# Fitting a minibinder to a BolA-like protein

The surface covered on this BolA-like protein from leotiomyceta combines a helical face with a neighbouring strand. A 91-residue minibinder lays its second helix against that face and pairs its fourth strand with the target's.

Target sequence: MWKQETFYIQKSHENADHHKPDYLNDAESAIWDKLVTAFSPTELMVQDISGGCGSMYGIEIASEKFRGAGMLKQQRMVNAVLSGEMKSWHGVQLRTRTPE

Starting binder: DEELKRMLENMEIVKEELKDAGNVQVSSGNGVLFAQISREVKSPEELDKALEKFEKNLKALKEKGFVIVEIPPMRLIDNILYQLVLIRRKQ

Backbone model:
């Protein structure tokens, strides 16, 4: 149960306010930019987990804009921003957090 | 065994609370209850409503004396939303 949720985290977390990773492909980069614009995250990871096919994504995001909102509300906030993109995806795995 | 009886009762409480959220499976291990709910969601609006419903269900469980230990990442795969939560009864 747990182990399928952790296999996508091979890429390191990055401080999204100061550095966009050079390794992002075009689709990952577009998702990254949209999330940075919407949430100004302190940590952000975006990874195509479909082997480059652009159909499944793993996303981890930490933002001060989530403070005060429960984890499920945070997920709803992210889903609202990505709703257009998610219609074309086969899947997504999404983790949200408030920075400590 | 009173420990077993309490665990089975807690599993049933969790199942009853979550039964209107979708297909529910509850299991236990090491004093923690694992609840997995799956349901089909075909639109962003359905996804949003499903998350809102789950949020209310978890709030109701907290009011019944449960503690949410962890909420693993949300997974949406081929229009099936998988929601998982790790829960413990307050001591």
């Amino acid at each position: 149960m747990w182990k399928q949720e952790t296999f996508y985290i091979q890429k390191s977390h990055e401080n999204a306010d100061h550095h966009k990773p050079d390794y992002l492909n075009d689709a990952e980069s577009a998702i990254w930019d949209k999330l940075v614009t919407a949430f100004s995250p302190t940590e952000l990871m975006v990874q195509d987990i479909s082997g480059g096919c652009g159909s499944m994504y793993g996303i981890e995001i930490a933002s001060e804009k989530f403070r005060g909102a429960g984890m499920l509300k945070q997920q709803r906030m992210v889903n609202a921003v990505l709703s257009g993109e998610m219609k074309s995806w086969h899947g997504v795995q999404l983790r949200t957090r408030t920075p400590e | 065994d009173e420990e077993l009886k309490r665990m089975l009762e807690n599993m049933e409480i969790v199942k009853e609370e979550l039964k209107d959220a979708g297909n529910v499976q509850v299991s236990s291990g090491n004093g923690v209850l694992f609840a997995q709910i799956s349901r089909e969601v075909k639109s962003p609006e359905e996804l949003d409503k499903a998350l809102e419903k789950f949020e209310k269900n978890l709030k109701a469980l907290k009011e019944k004396g449960f503690v949410i230990v962890e909420i693993p990442p949300m997974r949406l795969i081929d229009n099936i939303l998988y929601q998982l939560v790790l829960i413990r009864r307050k001591q």

All structures and binding effects here are computed, and only experiments could confirm them. Each mutant alters the incumbent, the best binder so far.

## 1. Aspartate 78 to asparagine

Binder loop residue Asp78 hydrogen-bonds to target His90, both backbone to backbone and through a further bond. Would asparagine be a gain or a loss for binding?

Neither, by prediction, so the incumbent stays. Asn78 keeps only the backbone bond, suggesting that the charge and the further bond add little.

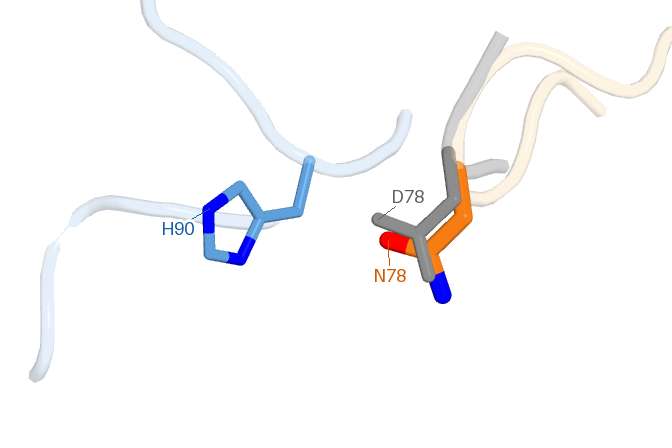
Aspartate 78 to asparagine beside target His90, with the old side chain gray, the new one orange and the target blue. Here and below, any dashes link polar atoms that lie close in one sampled model; the description keeps to bonds found in a majority of the models.

## 2. Isoleucine 71 to glutamine, proline 72 to arginine

Ile71, on the binder's third strand, rests against target Met71 and Leu72, while loop residue Pro72 meets target Trp2. If only improvements are worth making, does this pair qualify?

It qualifies: predicted binding goes up, and both changes carry forward. Gln71 keeps both partners, while Arg72 has no steady one. These contacts do not explain the gain.

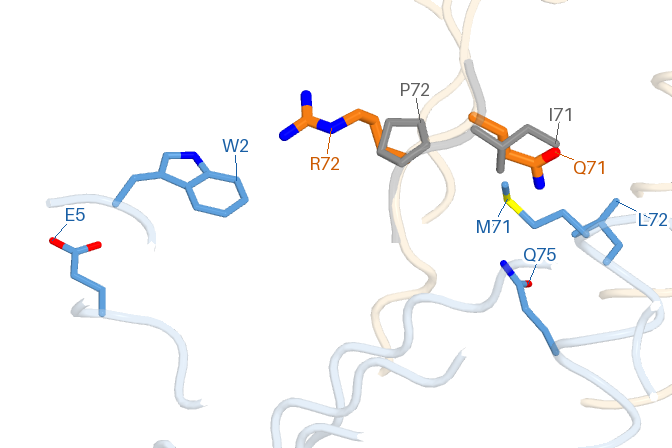
Isoleucine 71 to glutamine and proline 72 to arginine, near target Trp2, Met71 and Leu72.

## 3. Leucine 76 to isoleucine, leucine 84 to alanine

Leu76, on the pairing strand, touches target Val92 and bonds to its backbone. Leu84, on the binder's fifth strand, has no steady target contact. What happens to complex formation with isoleucine and alanine here?

It is predicted to be strongly disfavoured. Ile76 keeps the same contacts, Ala84 grazes target Trp2, and binder Pro73 loses target Gln93. Alanine may weaken the binder's own packing, but neither change is isolated.

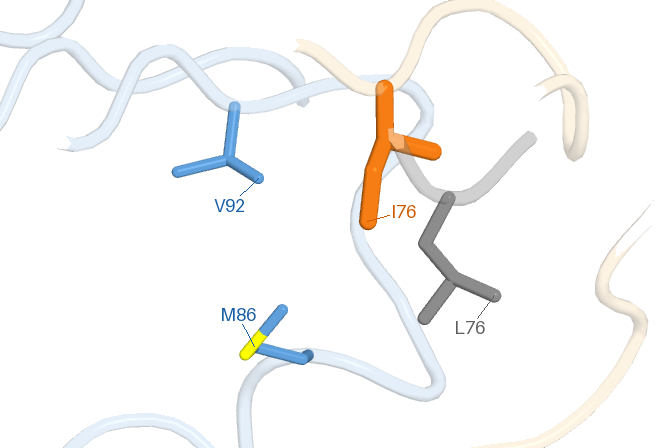
Leucine 76 to isoleucine, with target Met86 and Val92.

## 4. Proline 44 to tryptophan

Pro44, in the binder's second helix, lies against target Ser83 and Lys87. Does tryptophan improve binding?

No, a large regression is predicted. Trp44 keeps target Ser83 and trades Lys87 for Ala80. Its double ring may fit this spot poorly.

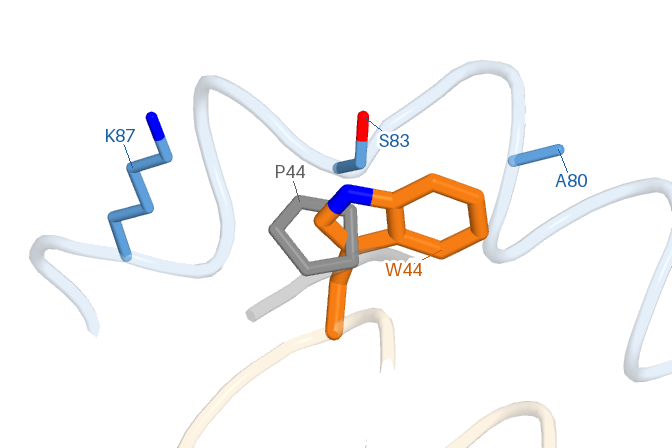
Proline 44 to tryptophan, with target Ala80, Ser83 and Lys87.

## 5. Glutamate 55 to alanine

Further along that helix, Glu55 leans on target Leu72. How does alanine affect the bound state?

The modelled bound state is greatly destabilised, although Ala55 still touches Leu72. Glu55 forms a salt bridge with target Arg76 in the starting design, so losing negative charge near that arginine is a plausible cause.

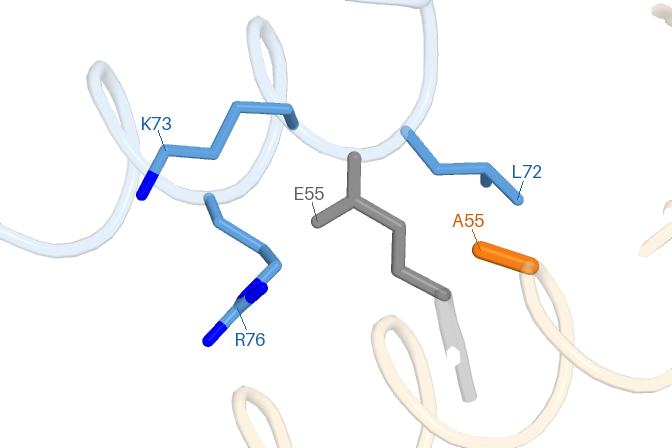
Glutamate 55 to alanine, with target Leu72, Lys73 and Arg76.

## 6. Arginine 75 to isoleucine

Arg75, on the pairing strand, contacts target Gln93. Would isoleucine be a gain or a loss?

A predicted gain, making this the incumbent. Ile75 still meets Gln93, though binder Pro73 no longer does. Beta-branched side chains suit strands, so isoleucine may steady the pairing.

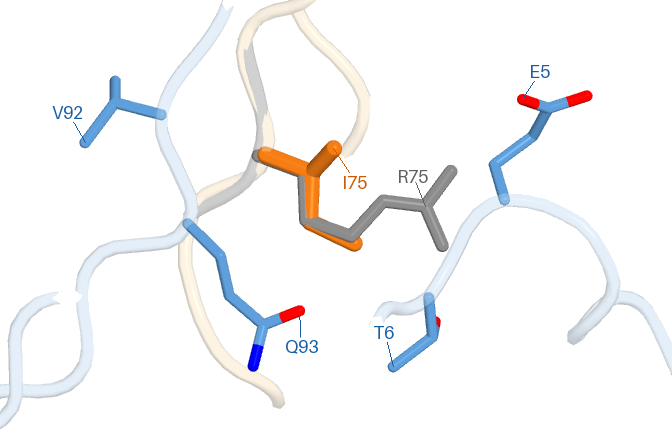
Arginine 75 to isoleucine near target Glu5 and Gln93, with the old binder laid onto the new pose.

## 7. Changes at 36, 51, 71 and 73

Binder Gln36, on the second strand, touches target Trp2, and helical Leu51 touches target Gln75 and Arg76. Binder Gln71 and Pro73 meet target Met71 and Arg95, respectively. Do glutamine 36 to asparagine, leucine 51 to aspartate, glutamine 71 to serine and proline 73 to leucine together earn a place?

They don't; predicted binding falls sharply. No reliable bound arrangement emerges, so new contacts cannot be read. Burying a charge at binder position 51 is one possible cause.

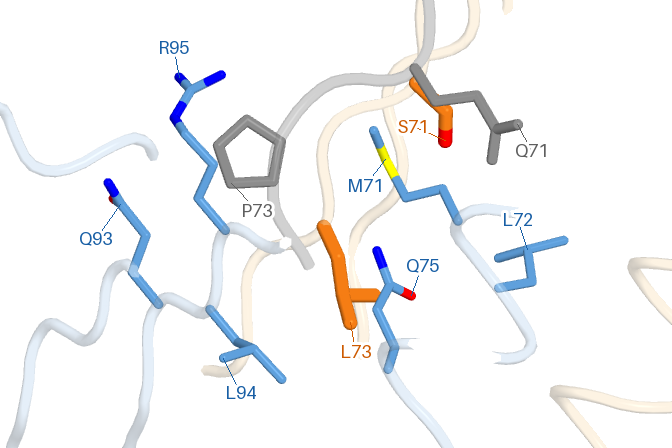
Proline 73 to leucine and glutamine 71 to serine near target Met71 and Arg95, with the mutant laid onto the earlier pose.

## 8. Changes at 44, 54, 72 and 76

In the binder's helix, Pro44 meets target Ser83 and Lys87, and Phe54 meets target Leu72. Binder Arg72 brushes target Met71 and Gln75, while Leu76 pairs with target Val92. How does complex formation respond to proline 44 to phenylalanine, phenylalanine 54 to leucine, arginine 72 to glycine and leucine 76 to isoleucine?

It is predicted to be favoured, and all four carry forward. Phe44 spans target Asn79, Ala80 and Ser83, and the other three keep their partners. Binder Pro73 regains target Gln93, and binder Gln83 hydrogen-bonds to target Gln75, which Leu51 leaves. Phenylalanine may fit where tryptophan does not, though no single change can claim the gain. Ile76's presence here points suspicion at Ala84 in mutant 3.

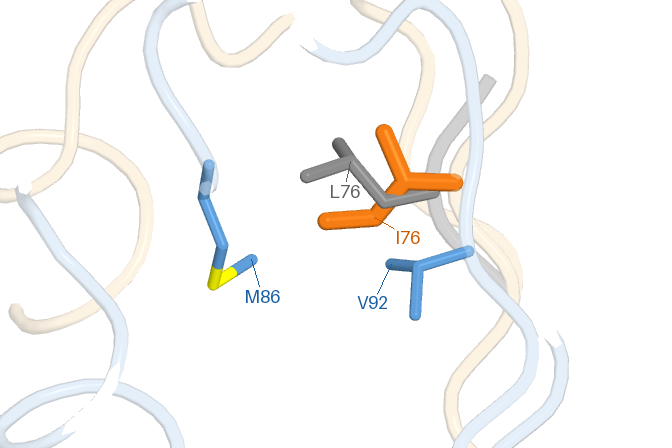
Leucine 76 to isoleucine, beside target Met86 and Val92.

## 9. Leucine 51 to tryptophan, glutamine 71 to asparagine

Binder Leu51 rests on target Arg76, and binder Gln71 on target Met71. Are tryptophan and asparagine an improvement?

No, the prediction is a large regression. Asn71 keeps its partner, and Trp51 reaches target Leu72, Gln75, Arg76 and Asn79, hydrogen-bonding to Gln75. However, binder Leu47, Glu52 and Gln83 lose contacts, suggesting that the ring crowds its neighbours.

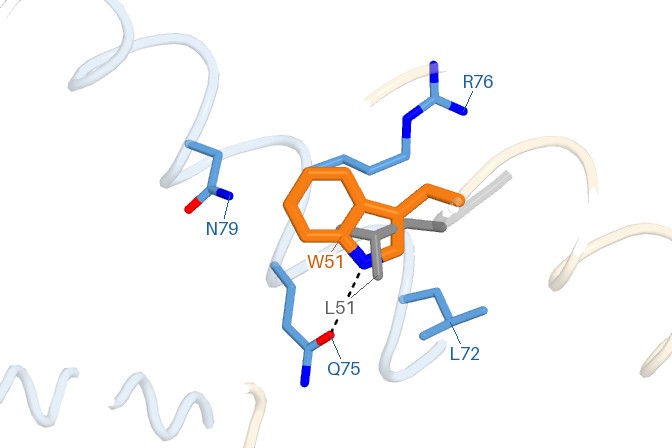
Leucine 51 to tryptophan, with target Leu72, Gln75, Arg76 and Asn79.

## 10. Phenylalanine 44 to valine, proline 73 to glutamine

Phe44 covers target Asn79, Ala80 and Ser83, while Pro73 sits against target Gln93 and Arg95. What do valine and glutamine do to the bound state?

They are predicted to destabilise it. Val44 keeps only Ser83, Gln73 keeps only Arg95, and binder Leu47 loses target Asn79. Thinner packing at either site could be responsible.

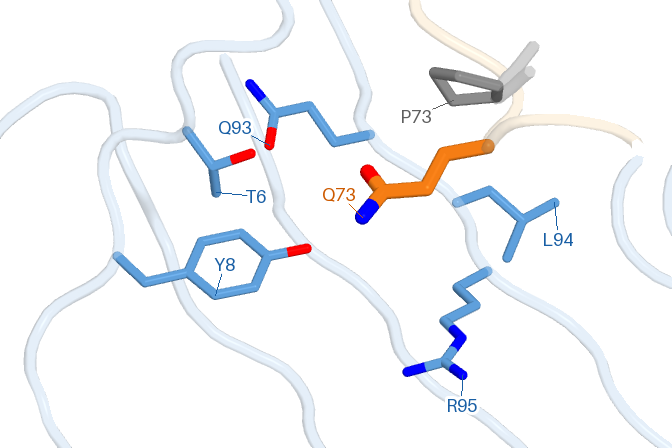
Proline 73 to glutamine, near target Gln93, Leu94 and Arg95.

## 11. Changes at 47, 52, 73 and 76

Binder Leu47 and Glu52 touch target Asn79 and Arg76, respectively; Pro73 meets target Gln93 and Arg95, and Ile76 target Val92. Would leucine 47 to threonine, glutamate 52 to valine, proline 73 to valine and isoleucine 76 to asparagine be a gain or a loss?

A large predicted loss. Val52 still touches Arg76, but Thr47 only grazes Asn79, Val73 loses Gln93, and Asn76 retains just the backbone bond. Reduced packing and a missing negative charge may both contribute.

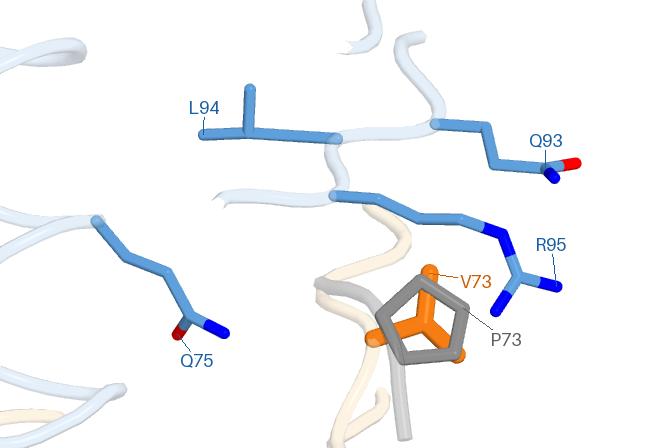
Proline 73 to valine, near target Gln93, Leu94 and Arg95.

## 12. Aspartate 48 to glutamate, glutamate 52 to phenylalanine

In the binder's helix, Asp48 forms a salt bridge with target Arg76, and Glu52 lies against it. On a budget reserved for improvements, does this pair of changes qualify?

It doesn't; predicted binding goes down. Glu48 keeps the bridge, but Phe52 hardly reaches the arginine, which probably prefers an acidic neighbour.

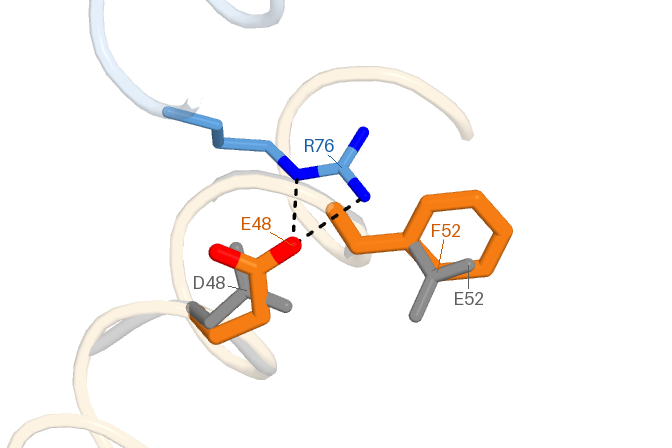
Aspartate 48 to glutamate and glutamate 52 to phenylalanine near target Arg76, with the old binder laid onto the new pose.

## 13. Changes at 48, 52, 73 and 78

Binder Asp48 and Glu52 engage target Arg76, Pro73 meets target Gln93 and Arg95, and Asp78 bonds to target His90. What do aspartate 48 to glutamate, glutamate 52 to serine, proline 73 to glycine and aspartate 78 to leucine mean for complex formation?

It is predicted to be heavily disfavoured, and the binder cannot be placed with confidence. A looser loop and less charge near Arg76 are possible reasons.

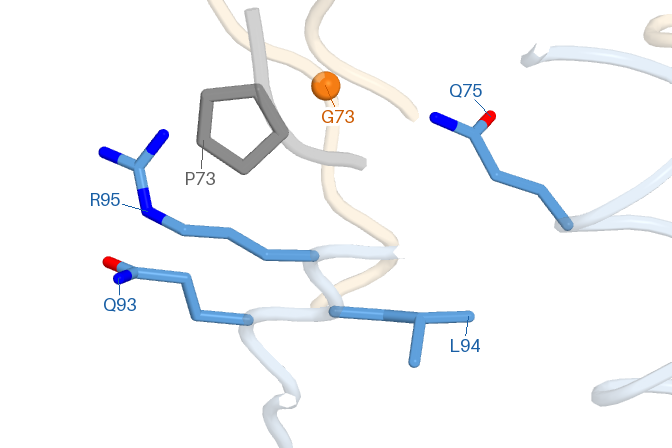
Proline 73 to glycine near target Gln93 and Arg95, with the mutant laid onto the earlier pose.

## 14. Changes at 47, 52, 54 and 83

Binder Leu47, Glu52, Leu54 and Gln83 contact target Asn79, Arg76, Leu72 and Gln75, respectively. Do leucine 47 to phenylalanine, glutamate 52 to lysine, leucine 54 to tyrosine and glutamine 83 to aspartate improve binding?

No, a large regression is computed. Both rings make contact, but Lys52 puts positive charge beside target Arg76, binder Glu55 loses its salt bridge there, and Asp83 lacks the hydrogen bond. Repulsion is probably part of the cost.

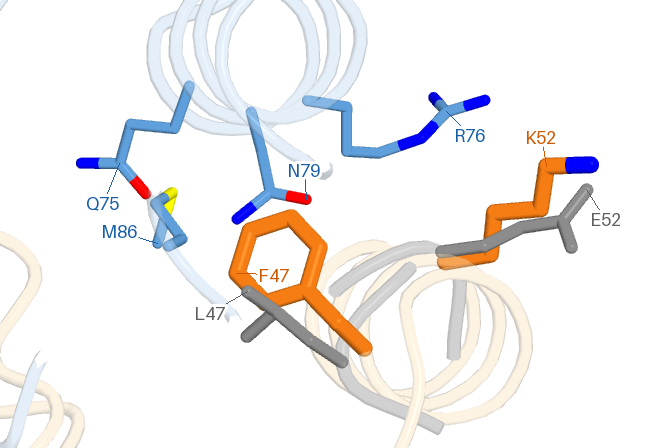
Leucine 47 to phenylalanine and glutamate 52 to lysine, near target Arg76 and Asn79.

## 15. Isoleucine 77 to valine

Ile77, on the pairing strand, only skims target His90 and Gly91. How does valine affect the bound state?

The modelled bound state is essentially unaltered, and the incumbent stays. Val77 brushes the same residues and target Met56, suggesting a peripheral role.

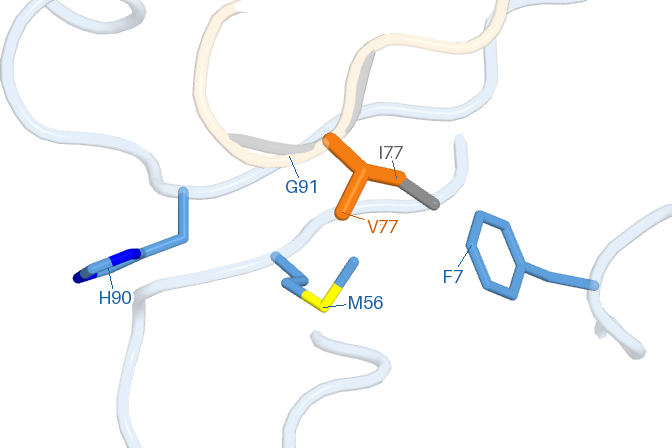
Isoleucine 77 to valine near target Met56, His90 and Gly91, with the old binder laid onto the new pose.

## 16. Proline 73 to tryptophan

Just before the pairing strand, Pro73 rests against target Gln93 and Arg95. Would tryptophan be a gain or a loss?

A predicted loss, even though Trp73 keeps both partners and adds target Glu60 and Leu94. Proline's rigid backbone may matter more than extra contact.

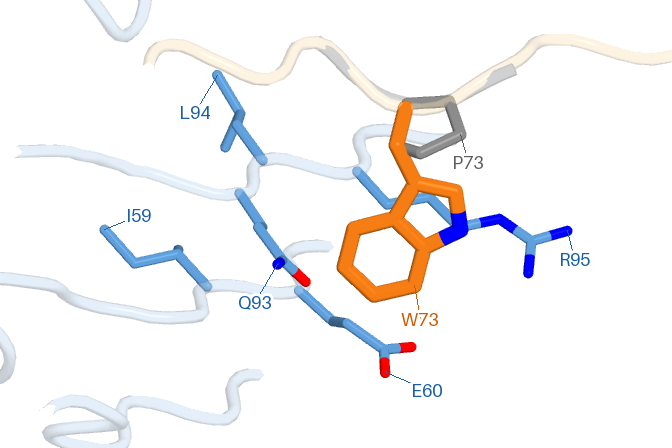
Proline 73 to tryptophan, near target Glu60, Gln93, Leu94 and Arg95.

## 17. Glutamine 71 to isoleucine

Binder Gln71 touches target Met71. Does restoring isoleucine qualify as an improvement?

It doesn't; predicted binding is about flat, so glutamine stays. Ile71 adds target Leu72 to no clear benefit. This hints that mutant 2 gains from replacing Pro72, although the surrounding sequence differs.

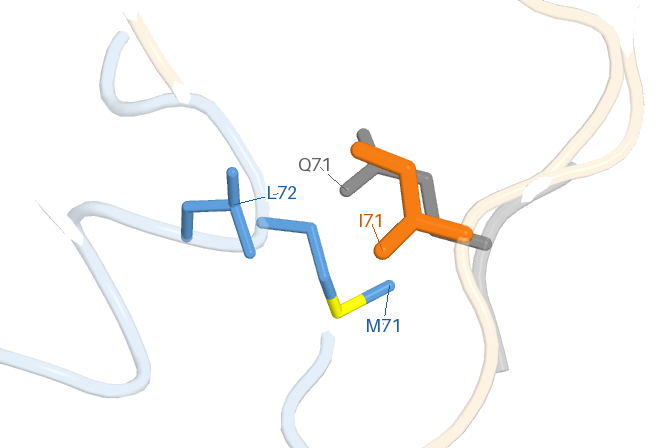
Glutamine 71 to isoleucine, with target Met71 and Leu72.

## What the target wants

The best design is mutant 8, which inherits from mutants 2 and 6 and is predicted to bind far better than the start. Its new residues are Phe44, Leu54, Gln71, Gly72, Ile75 and Ile76.

Final binder: DEELKRMLENMEIVKEELKDAGNVQVSSGNGVLFAQISREVKSFEELDKALEKLEKNLKALKEKGFVIVEQGPMIIIDNILYQLVLIRRKQ

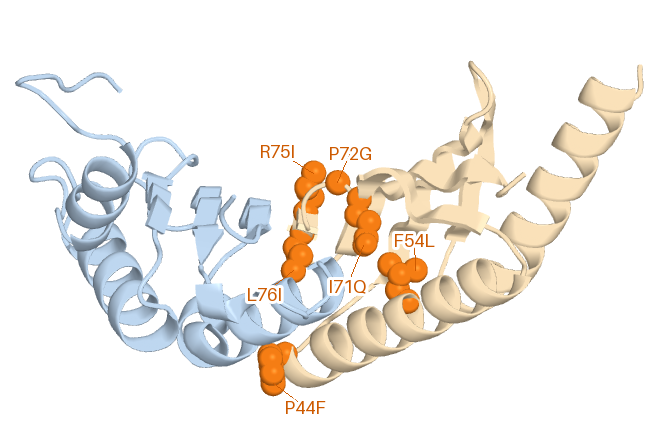
The final complex, with the target pale blue, the binder pale orange and side chains that differ from the start as orange spheres.

Along the strand, the predictions favour backbone bonds from binder Met74, Ile76 and Asp78 to target Leu94, Val92 and His90, with proline at binder position 73 and hydrophobic side chains at 74 to 76.

Along the helix, they favour acidic binder residues at 48, 52 and 55 around target Arg76. Phenylalanine at 44 and leucines at 47, 51 and 54 cover the target from Leu72 to Ser83, while binder Gln83 supplies a hydrogen bond to target Gln75. Binder positions 71, 77 and 78 tolerate some variation.

The predictions argue against tryptophan at binder positions 44, 51 and 73, polar replacements for the hydrophobic contacts, and removing or reversing negative charge near target Arg76. Touching more of the target does not by itself improve predicted binding.